# Designing a minibinder for Immunity protein 26

The target is Immunity protein 26 of a polymorphic toxin system from Pectobacteriaceae.

Target sequence: MIDMNADIISNTSIGNIVLGENIERYLNYMYSNHVVRYFDYFLPDDEKRMAYVIDETITIGTLSNGLIKSVGCNEKYKGCYMNSLRTGMRMSDIIKLTDNQRIFNGCIIVNDDFGFSIDLPAPYDEIADDIEHVPLELILKEIRVSDYY

Starting binder sequence: KIVDKYLSTKDPELKIKIKRLIKRALKAYDYALKFGKDLDTEEGKKQYEIRKLQIKFGNFDDFLEKVKNSEFAEIINEWVEKDNESLKKLLQ

In silico complex, binder last:
Amino acid sequence: MIDMNADIISNTSIGNIVLGENIERYLNYMYSNHVVRYFDYFLPDDEKRMAYVIDETITIGTLSNGLIKSVGCNEKYKGCYMNSLRTGMRMSDIIKLTDNQRIFNGCIIVNDDFGFSIDLPAPYDEIADDIEHVPLELILKEIRVSDYY
Amino acid sequence: KIVDKYLSTKDPELKIKIKRLIKRALKAYDYALKFGKDLDTEEGKKQYEIRKLQIKFGNFDDFLEKVKNSEFAEIINEWVEKDNESLKKLLQ
């Protein structure tokens, strides 16, 4: 059951959509109960991926065989990571609520938890190397969970 | 090549432009790896090694200094070139 209030669980799920499961588990439910937008896209490895956007809030990223590898959410999402972090917070709030932060490939990683990431908006996703490069008042609108490698 | 050019460039504006190219490519290939690139392939293993080095050295400049004389510098150069080629195709 897809839930816009469910906890954000690192390496695992957003909205009760579980990494490592096949999108087929969710297809009938989501098309029956939600507004779904579907498209495919290519990454530099020229492999096709698919995206399912649920209620303009949650984005599910899959391989061509339907395997769910990424789930993201925007500021319409209500659930929190560890009862604290959510979309729509300021950079200063993230610093106050976490022990450490680092910039990694255009995202903020907190407490060395690479299964949970906060997207940096342009231009900071391409220029920020350290937290000091990110304005404290910047609103961070997108969160993602993915498998750690 | 691109890593050496970045590290040696003194012009702040050009250095930022080169940084953006490298960061964009690193980000794009990290997404490809997260989408289950097969770690049994030589390419997948090298992508995973680069990710581990990024995590280990933390800082963008420190990471590039550590890999500048290794095969990973050439791999990053290929990534930047391919990422730019893919972007050109998308804008067609």
């Amino acid at each position: 059951m897809i839930d816009m209030n469910a906890d954000i669980i690192s390496n695992t799920s957003i909205g009760n959509i579980v990494l490592g499961e096949n999108i087929e588990r969710y297809l009938n439910y989501m098309y029956s109960n939600h507004v779904v937008r579907y498209f495919d896209y290519f990454l530099p490895d020229d492999e096709k991926r698919m995206a399912y956007v649920i209620d303009e809030t949650i984005t599910i990223g899959t391989l061509s065989n339907g395997l769910i590898k990424s789930v993201g959410c925007n500021e319409k999402y209500k659930g929190c990571y560890m009862n604290s972090l959510r979309t729509g917070m300021r950079m200063s709030d993230i610093i106050k609520l976490t022990d450490n932060q680092r910039i990694f490939n255009g995202c903020i990683i907190v407490n060395d938890d690479f299964g949970f990431s906060i997207d940096l908006p342009a231009p900071y996703d391409e220029i920020a190397d350290d937290i000091e490069h990110v304005p404290l008042e910047l609103i961070l609108k997108e969160i993602r969970v993915s498998d750690y490698y | 090549k691109i890593v050496d050019k970045y590290l040696s460039t003194k012009d702040p504006e050009l250095k930022i432009k080169i940084k953006r190219l490298i960061k964009r490519a690193l980000k794009a290939y990290d997404y490809a790896l997260k989408f289950g690139k097969d770690l049994d392939t030589e390419e997948g293993k090298k992508q995973y090694e680069i990710r581990k080095l990024q995590i280990k050295f933390g800082n963008f400049d420190d990471f590039l200094e550590k890999v500048k004389n290794s095969e990973f510098a050439e791999i990053i150069n290929e990534w930047v070139e391919k990422d730019n080629e893919s972007l050109k195709k998308l804008l067609q």

Every structure here is predicted, and every binding outcome is computed from those structures rather than measured.

## Design 1: A28L

Versus the starting binder, A28L is predicted to bind better. Ala28, in the binder's second helix, rests against the target's Pro44, and leucine keeps that partner, probably covering more of its nonpolar ring. Binder Lys27 also gains a salt bridge to target Glu126. This becomes the working design.

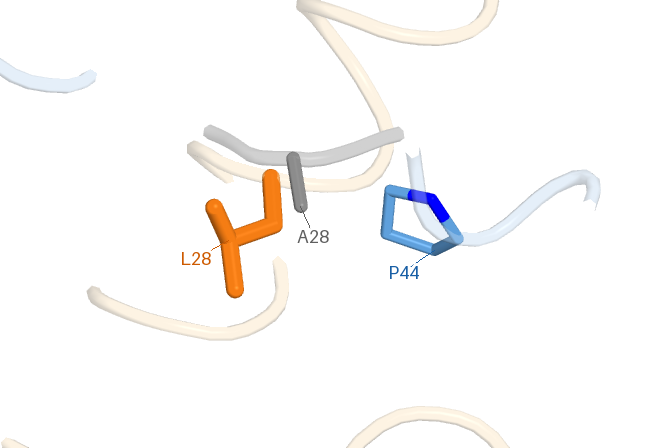
A28L beside target Pro44, with the old side chain gray, the new one orange and target residues blue. Each close-up shows one of several predicted models, with close polar atoms joined by dashes; the text follows the consensus of the predictions, so the two can differ.

## Design 2: R51K

R51K is likely to be very detrimental to binding, relative to the working design. In the third helix, Arg51 lies against target Phe104 and Tyr149 and hydrogen-bonds to the Tyr149 backbone. Lysine keeps the charge and the aromatic neighbors but loses the bond, suggesting that charge alone is not enough.

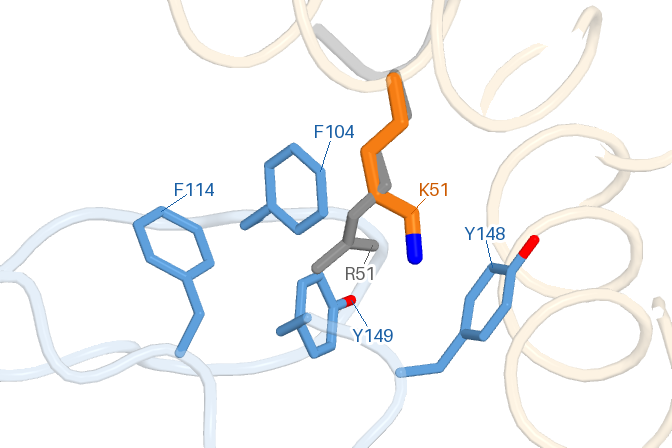
R51K with target Phe104, Phe114, Tyr148 and Tyr149.

## Design 3: K19P, Y29R, F60M

With K19P, Y29R and F60M, predicted binding worsens sharply. Previously, binder Lys19 formed a salt bridge with target Asp129, Tyr29 met target Pro44, and Phe60 grazed Asp129. The variant cannot be placed reliably on the target. Proline may disrupt the second helix, but the three effects cannot be separated.

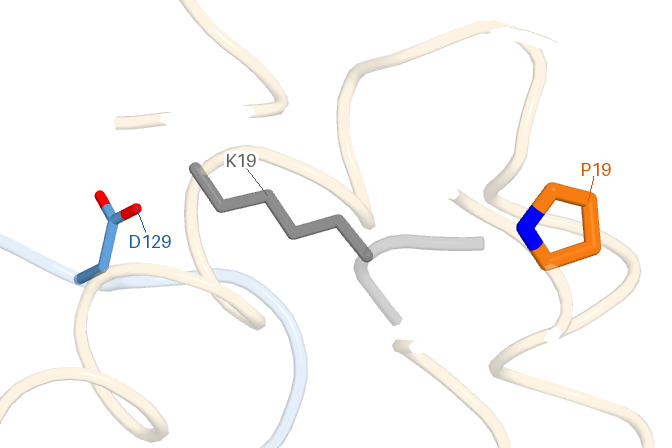
K19P near target Asp129, with the variant laid onto the earlier design's pose.

## Design 4: F35L

The F35L variant seems, by prediction, to bind far less strongly than the working design. Phe35, late in the second helix, reaches the target's Ser70 and Arg144, whereas leucine only brushes target Lys69. A shorter, branched side chain apparently falls short of this strand surface.

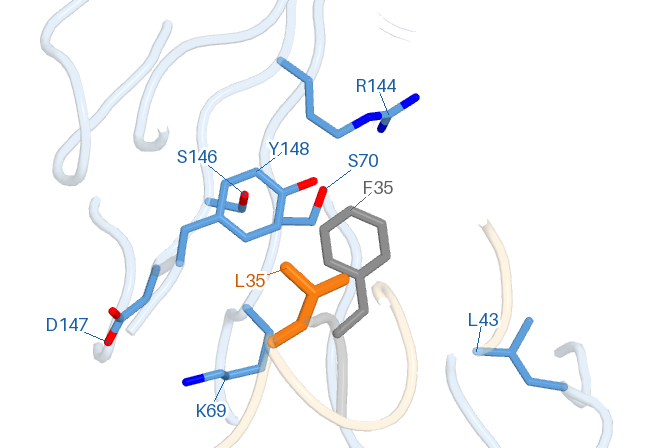
F35L with target Leu43, Lys69, Ser70 and Arg144.

## Design 5: K37E

When you put K37E into the binder, predicted affinity falls. Lys37, in a loop, lightly touches target Glu47, while glutamate skims target Tyr149 instead. Such faint contacts explain little, though negative charge may be unwelcome near the target's acidic Asp45 and Glu47.

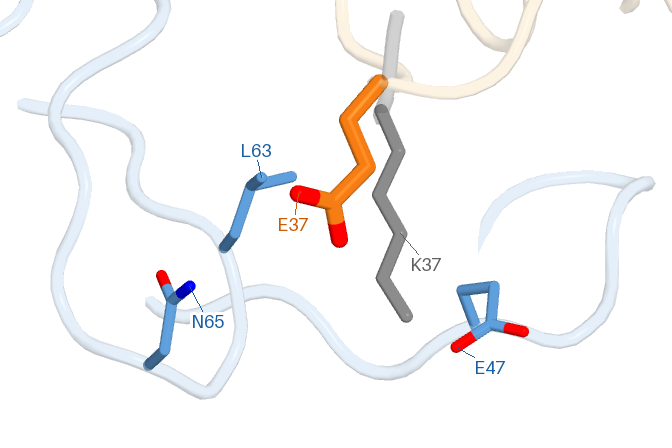
K37E with target Glu47, Leu63 and Asn65.

## Design 6: F35Y

Predicted affinity after F35Y is about unchanged. Tyrosine gives up the contact with target Arg144 but still reaches Ser70, adding contact with target Leu43 and a backbone hydrogen bond to Arg49. The exchange appears even, and the working design keeps phenylalanine.

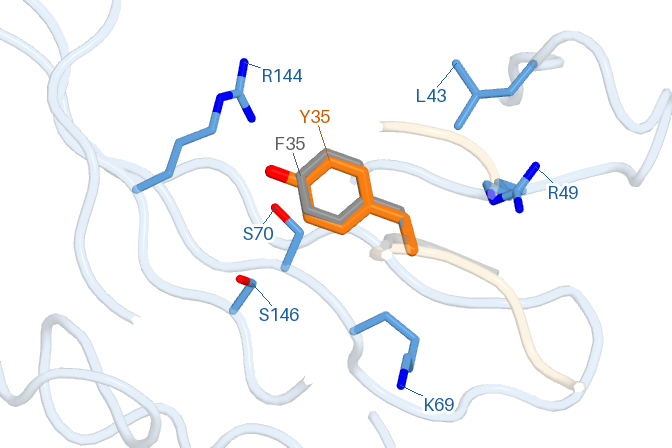
F35Y with target Leu43, Arg49, Ser70 and Arg144.

## Design 7: K27G

Versus the working design, K27G is predicted to bind far worse. Lys27, in the second helix, leans on target Asn105 and forms salt bridges with Asp125 and Glu126. With glycine, no dependable binding arrangement emerges. Losing the charged side chain and loosening the helix could both contribute.

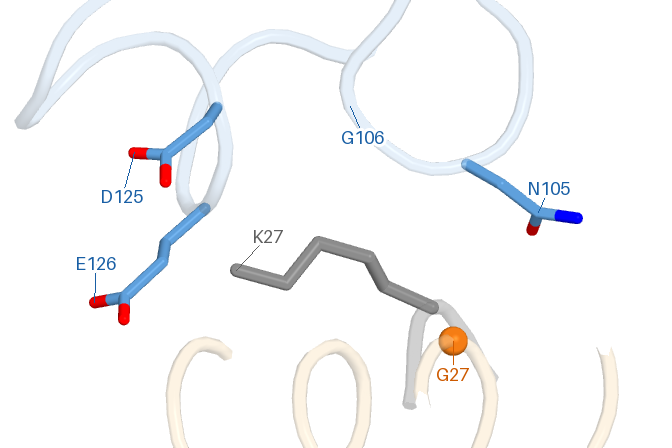
K27G with target Asn105, Asp125 and Glu126.

## Design 8: R24Q, A32R, F35I

Together, R24Q, A32R and F35I are likely to be very detrimental to binding. All lie in the second helix. Gln24 loses arginine's salt bridge to target Glu126. Arg32 gains one to target Asp45 but brings positive charge close to target Arg49. Ile35 trades target Ser70 and Arg144 for Arg49 and Lys69. Any of these could contribute.

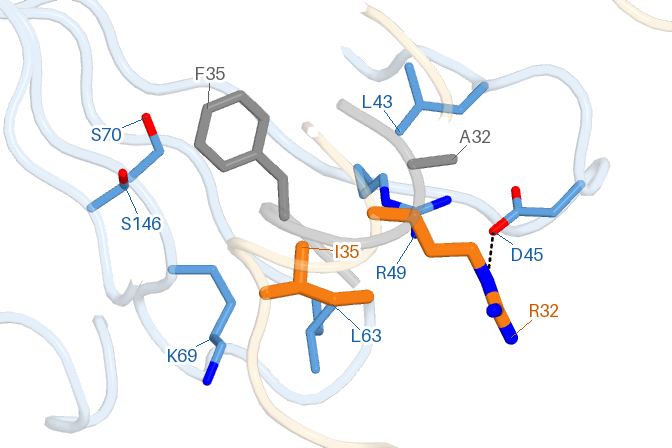
F35I and A32R with target Asp45, Arg49, Lys69 and Ser70.

## Design 9: A32M

With A32M, modelled binding worsens. Ala32 sits against target Asp45, and its backbone hydrogen-bonds to target Arg49. Methionine spreads across target Leu43, Pro44 and Asp45, but that bond disappears, as it does with arginine. A small residue may let the helix approach more closely.

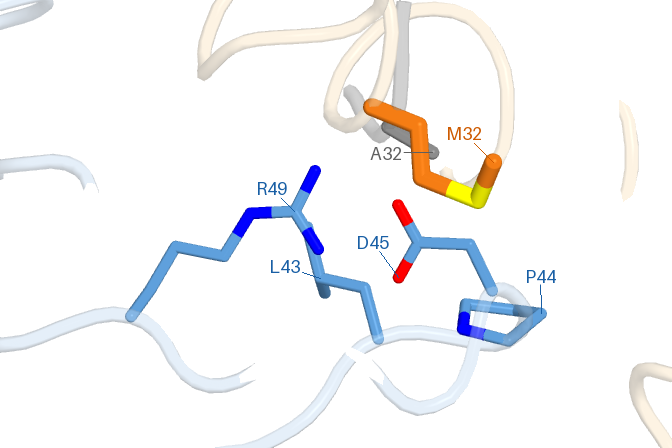
A32M with target Leu43, Pro44, Asp45 and Arg49.

## Design 10: R24N

The R24N variant seems, by prediction, to bind far less strongly than the working design. Arg24 forms a salt bridge with target Glu126, while the short, neutral asparagine finds no lasting partner. The binder shifts, and its Lys27 loses Glu126 too. Arginine's reach and charge probably help hold the helix in position.

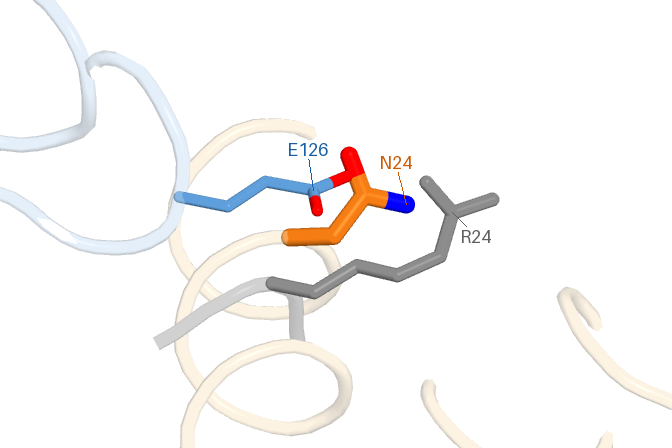
R24N beside target Glu126.

## Design 11: I55L

When you put I55L into the binder, computed affinity falls. Ile55, in the third helix, nestles against target Phe104 and Phe114 and makes a backbone hydrogen bond to target Arg102. Leucine keeps both rings but loses the bond, perhaps because its different branching nudges the backbone.

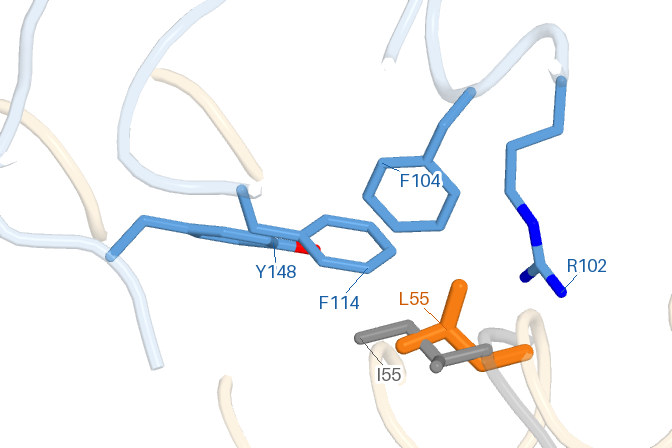
I55L with target Arg102, Phe104 and Phe114.

## Design 12: R51F

Predicted affinity after R51F is reduced. Phenylalanine joins the target's aromatic Phe104, Phe114 and Tyr148, but cannot supply arginine's hydrogen bond to the Tyr149 backbone. Ring contacts appear to compensate only partly for a bond that lysine also lost in design 2.

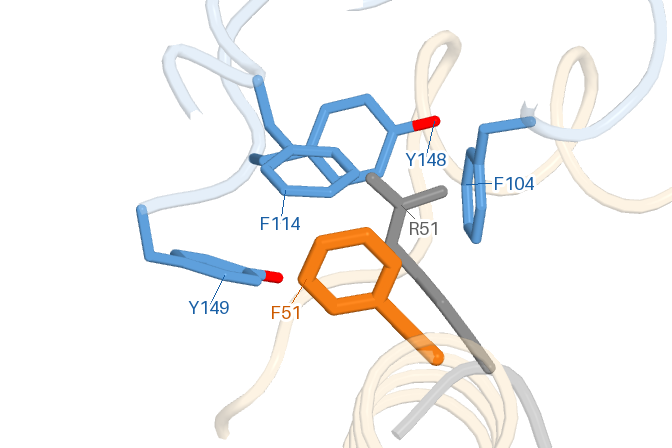
R51F with target Phe104, Phe114, Tyr148 and Tyr149.

## Design 13: K23L, I55A, K82H

Versus the working design, the K23L, I55A and K82H variant is predicted to bind far worse. Binder Lys23 lay along target Glu126 and Ile127 and hydrogen-bonded to the Ala128 backbone. Ile55 met the target's phenylalanines, and Lys82, in the fifth helix, engaged target Asp46 and the Pro44 backbone. With all three sites altered, the model finds no convincing complex, and no single change can be blamed.

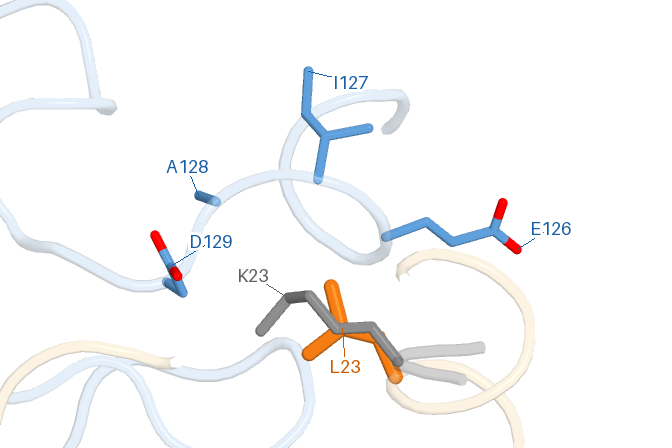
K23L with target Glu126, Ile127, Ala128 and Asp129.

## Design 14: F35E

F35E is likely to be beneficial for binding, relative to the working design. Where phenylalanine merely rested on the target's Ser70 and Arg144, glutamate hydrogen-bonds to Ser70 and Tyr41 and forms a salt bridge with Arg144. It also contacts target Leu43, and its backbone bonds to Arg49. The carboxylate apparently satisfies polar groups that a phenyl ring cannot. F35E joins A28L in the working design.

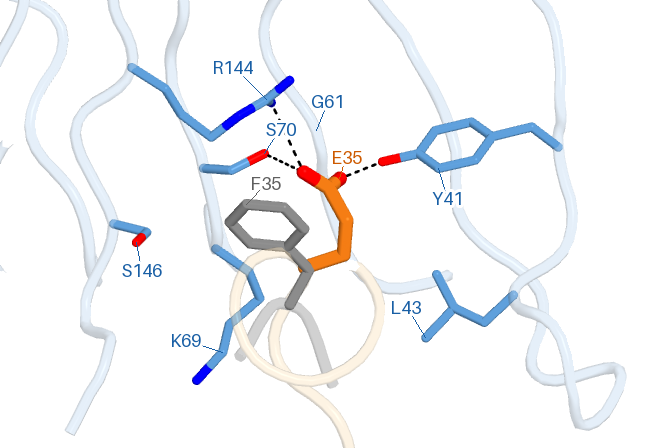
F35E with target Tyr41, Leu43, Ser70 and Arg144.

## Design 15: K34S, E35F, R51K

With K34S, E35F and R51K, predicted binding worsens. Ser34 retains only a light touch on target Tyr148, where lysine sat firmly. Phe35 meets target Leu43, Leu63 and their neighbors but loses glutamate's polar bonds. Lys51 preserves the hydrogen bond to the target Tyr148 backbone that arginine makes in the current working design. Undoing F35E plausibly contributes, though the other changes may too.

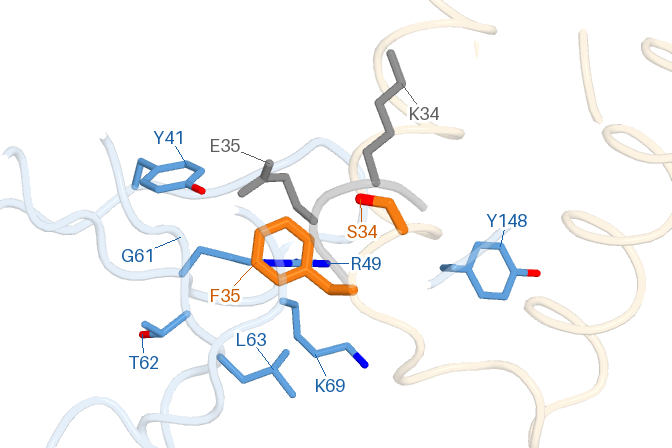
E35F and K34S with target Tyr41, Arg49, Leu63 and Tyr148.

## Design 16: I55K

The I55K variant seems, by prediction, to bind about as strongly as the working design. Lysine keeps the contacts with target Phe104 and Phe114, presumably through its hydrocarbon stem. Unlike leucine, it also keeps the backbone bond to target Arg102, which may matter more than hydrophobicity. Isoleucine stays.

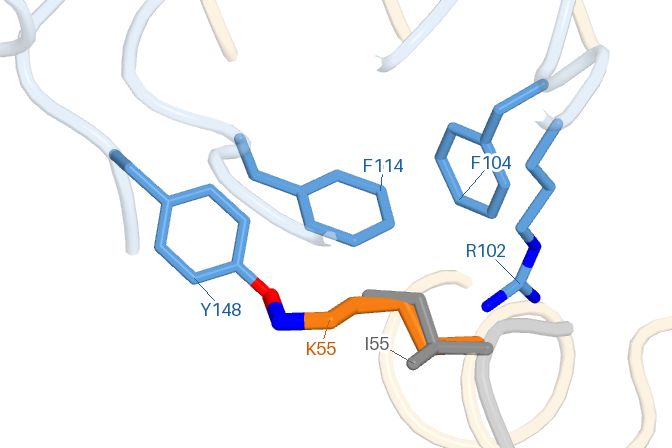
I55K with target Arg102, Phe104 and Phe114.

## Design 17: K37M, E43L, D83Q

When you put K37M, E43L and D83Q into the binder, predicted affinity rises. Met37 gives up lysine's salt bridges to target Asp45 and Glu47 but still lies against Asp45. At binder position 43, in the third helix, leucine contacts Asp45 where glutamate had placed a like charge. Gln83 grazes target Pro44, whereas aspartate had no regular partner. Relief of repulsion may help, but no change is tested alone. All three are kept.

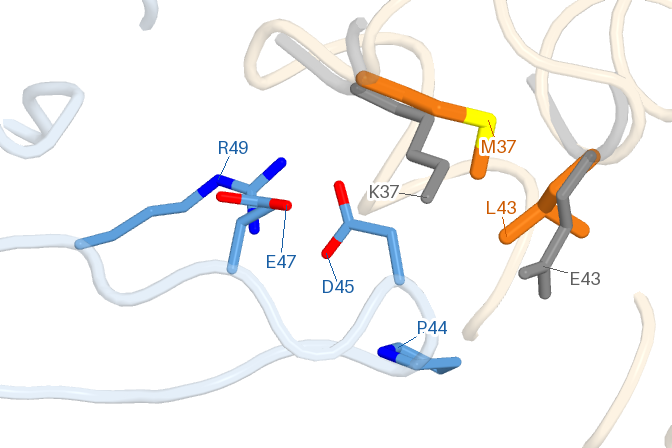
K37M and E43L with target Pro44, Asp45, Glu47 and Arg49.

## The final design

Design 17 is the best overall. It carries A28L, F35E, K37M, E43L and D83Q, has a confidently modelled interface, and is predicted to bind far better than the starting binder.

Final binder sequence: KIVDKYLSTKDPELKIKIKRLIKRALKLYDYALKEGMDLDTELGKKQYEIRKLQIKFGNFDDFLEKVKNSEFAEIINEWVEKQNESLKKLLQ

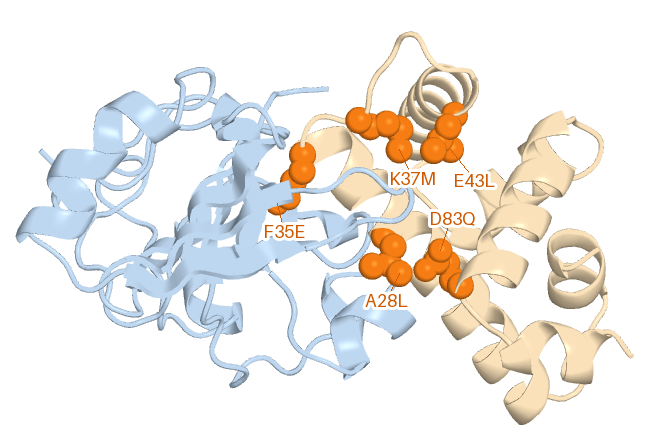
The final complex, with the target pale blue, the binder pale orange and side chains that differ from the start as orange spheres.

## What this target wants from a binder

The predictions favor a second helix that presents long, positive side chains to the target's acidic Asp125, Glu126 and Asp129. Binder Lys19, Arg20, Lys23, Arg24 and Lys27 line this face, with the clearest evidence for positions 24 and 27.

Further along, they favor leucine at binder position 28 against target Pro44, a small residue at 32, and glutamate at 35 to engage target Tyr41, Ser70 and Arg144. Aromatic residues at 35 are second best.

In the third helix, they favor arginine at 51 beside target Phe104 and Tyr149. At 55, isoleucine or lysine meets target Phe104 and Phe114 while preserving the backbone bond to Arg102. Neutral residues at binder positions 37, 43 and 83 are favored as a set.

The predictions discourage shortening and neutralizing binder residues 24 or 27, adding bulk at 32, placing leucine at 35 or 55, and putting glutamate at 37. Even conservative swaps deserve caution, since R51K and I55L each cost a hydrogen bond and lower predicted affinity.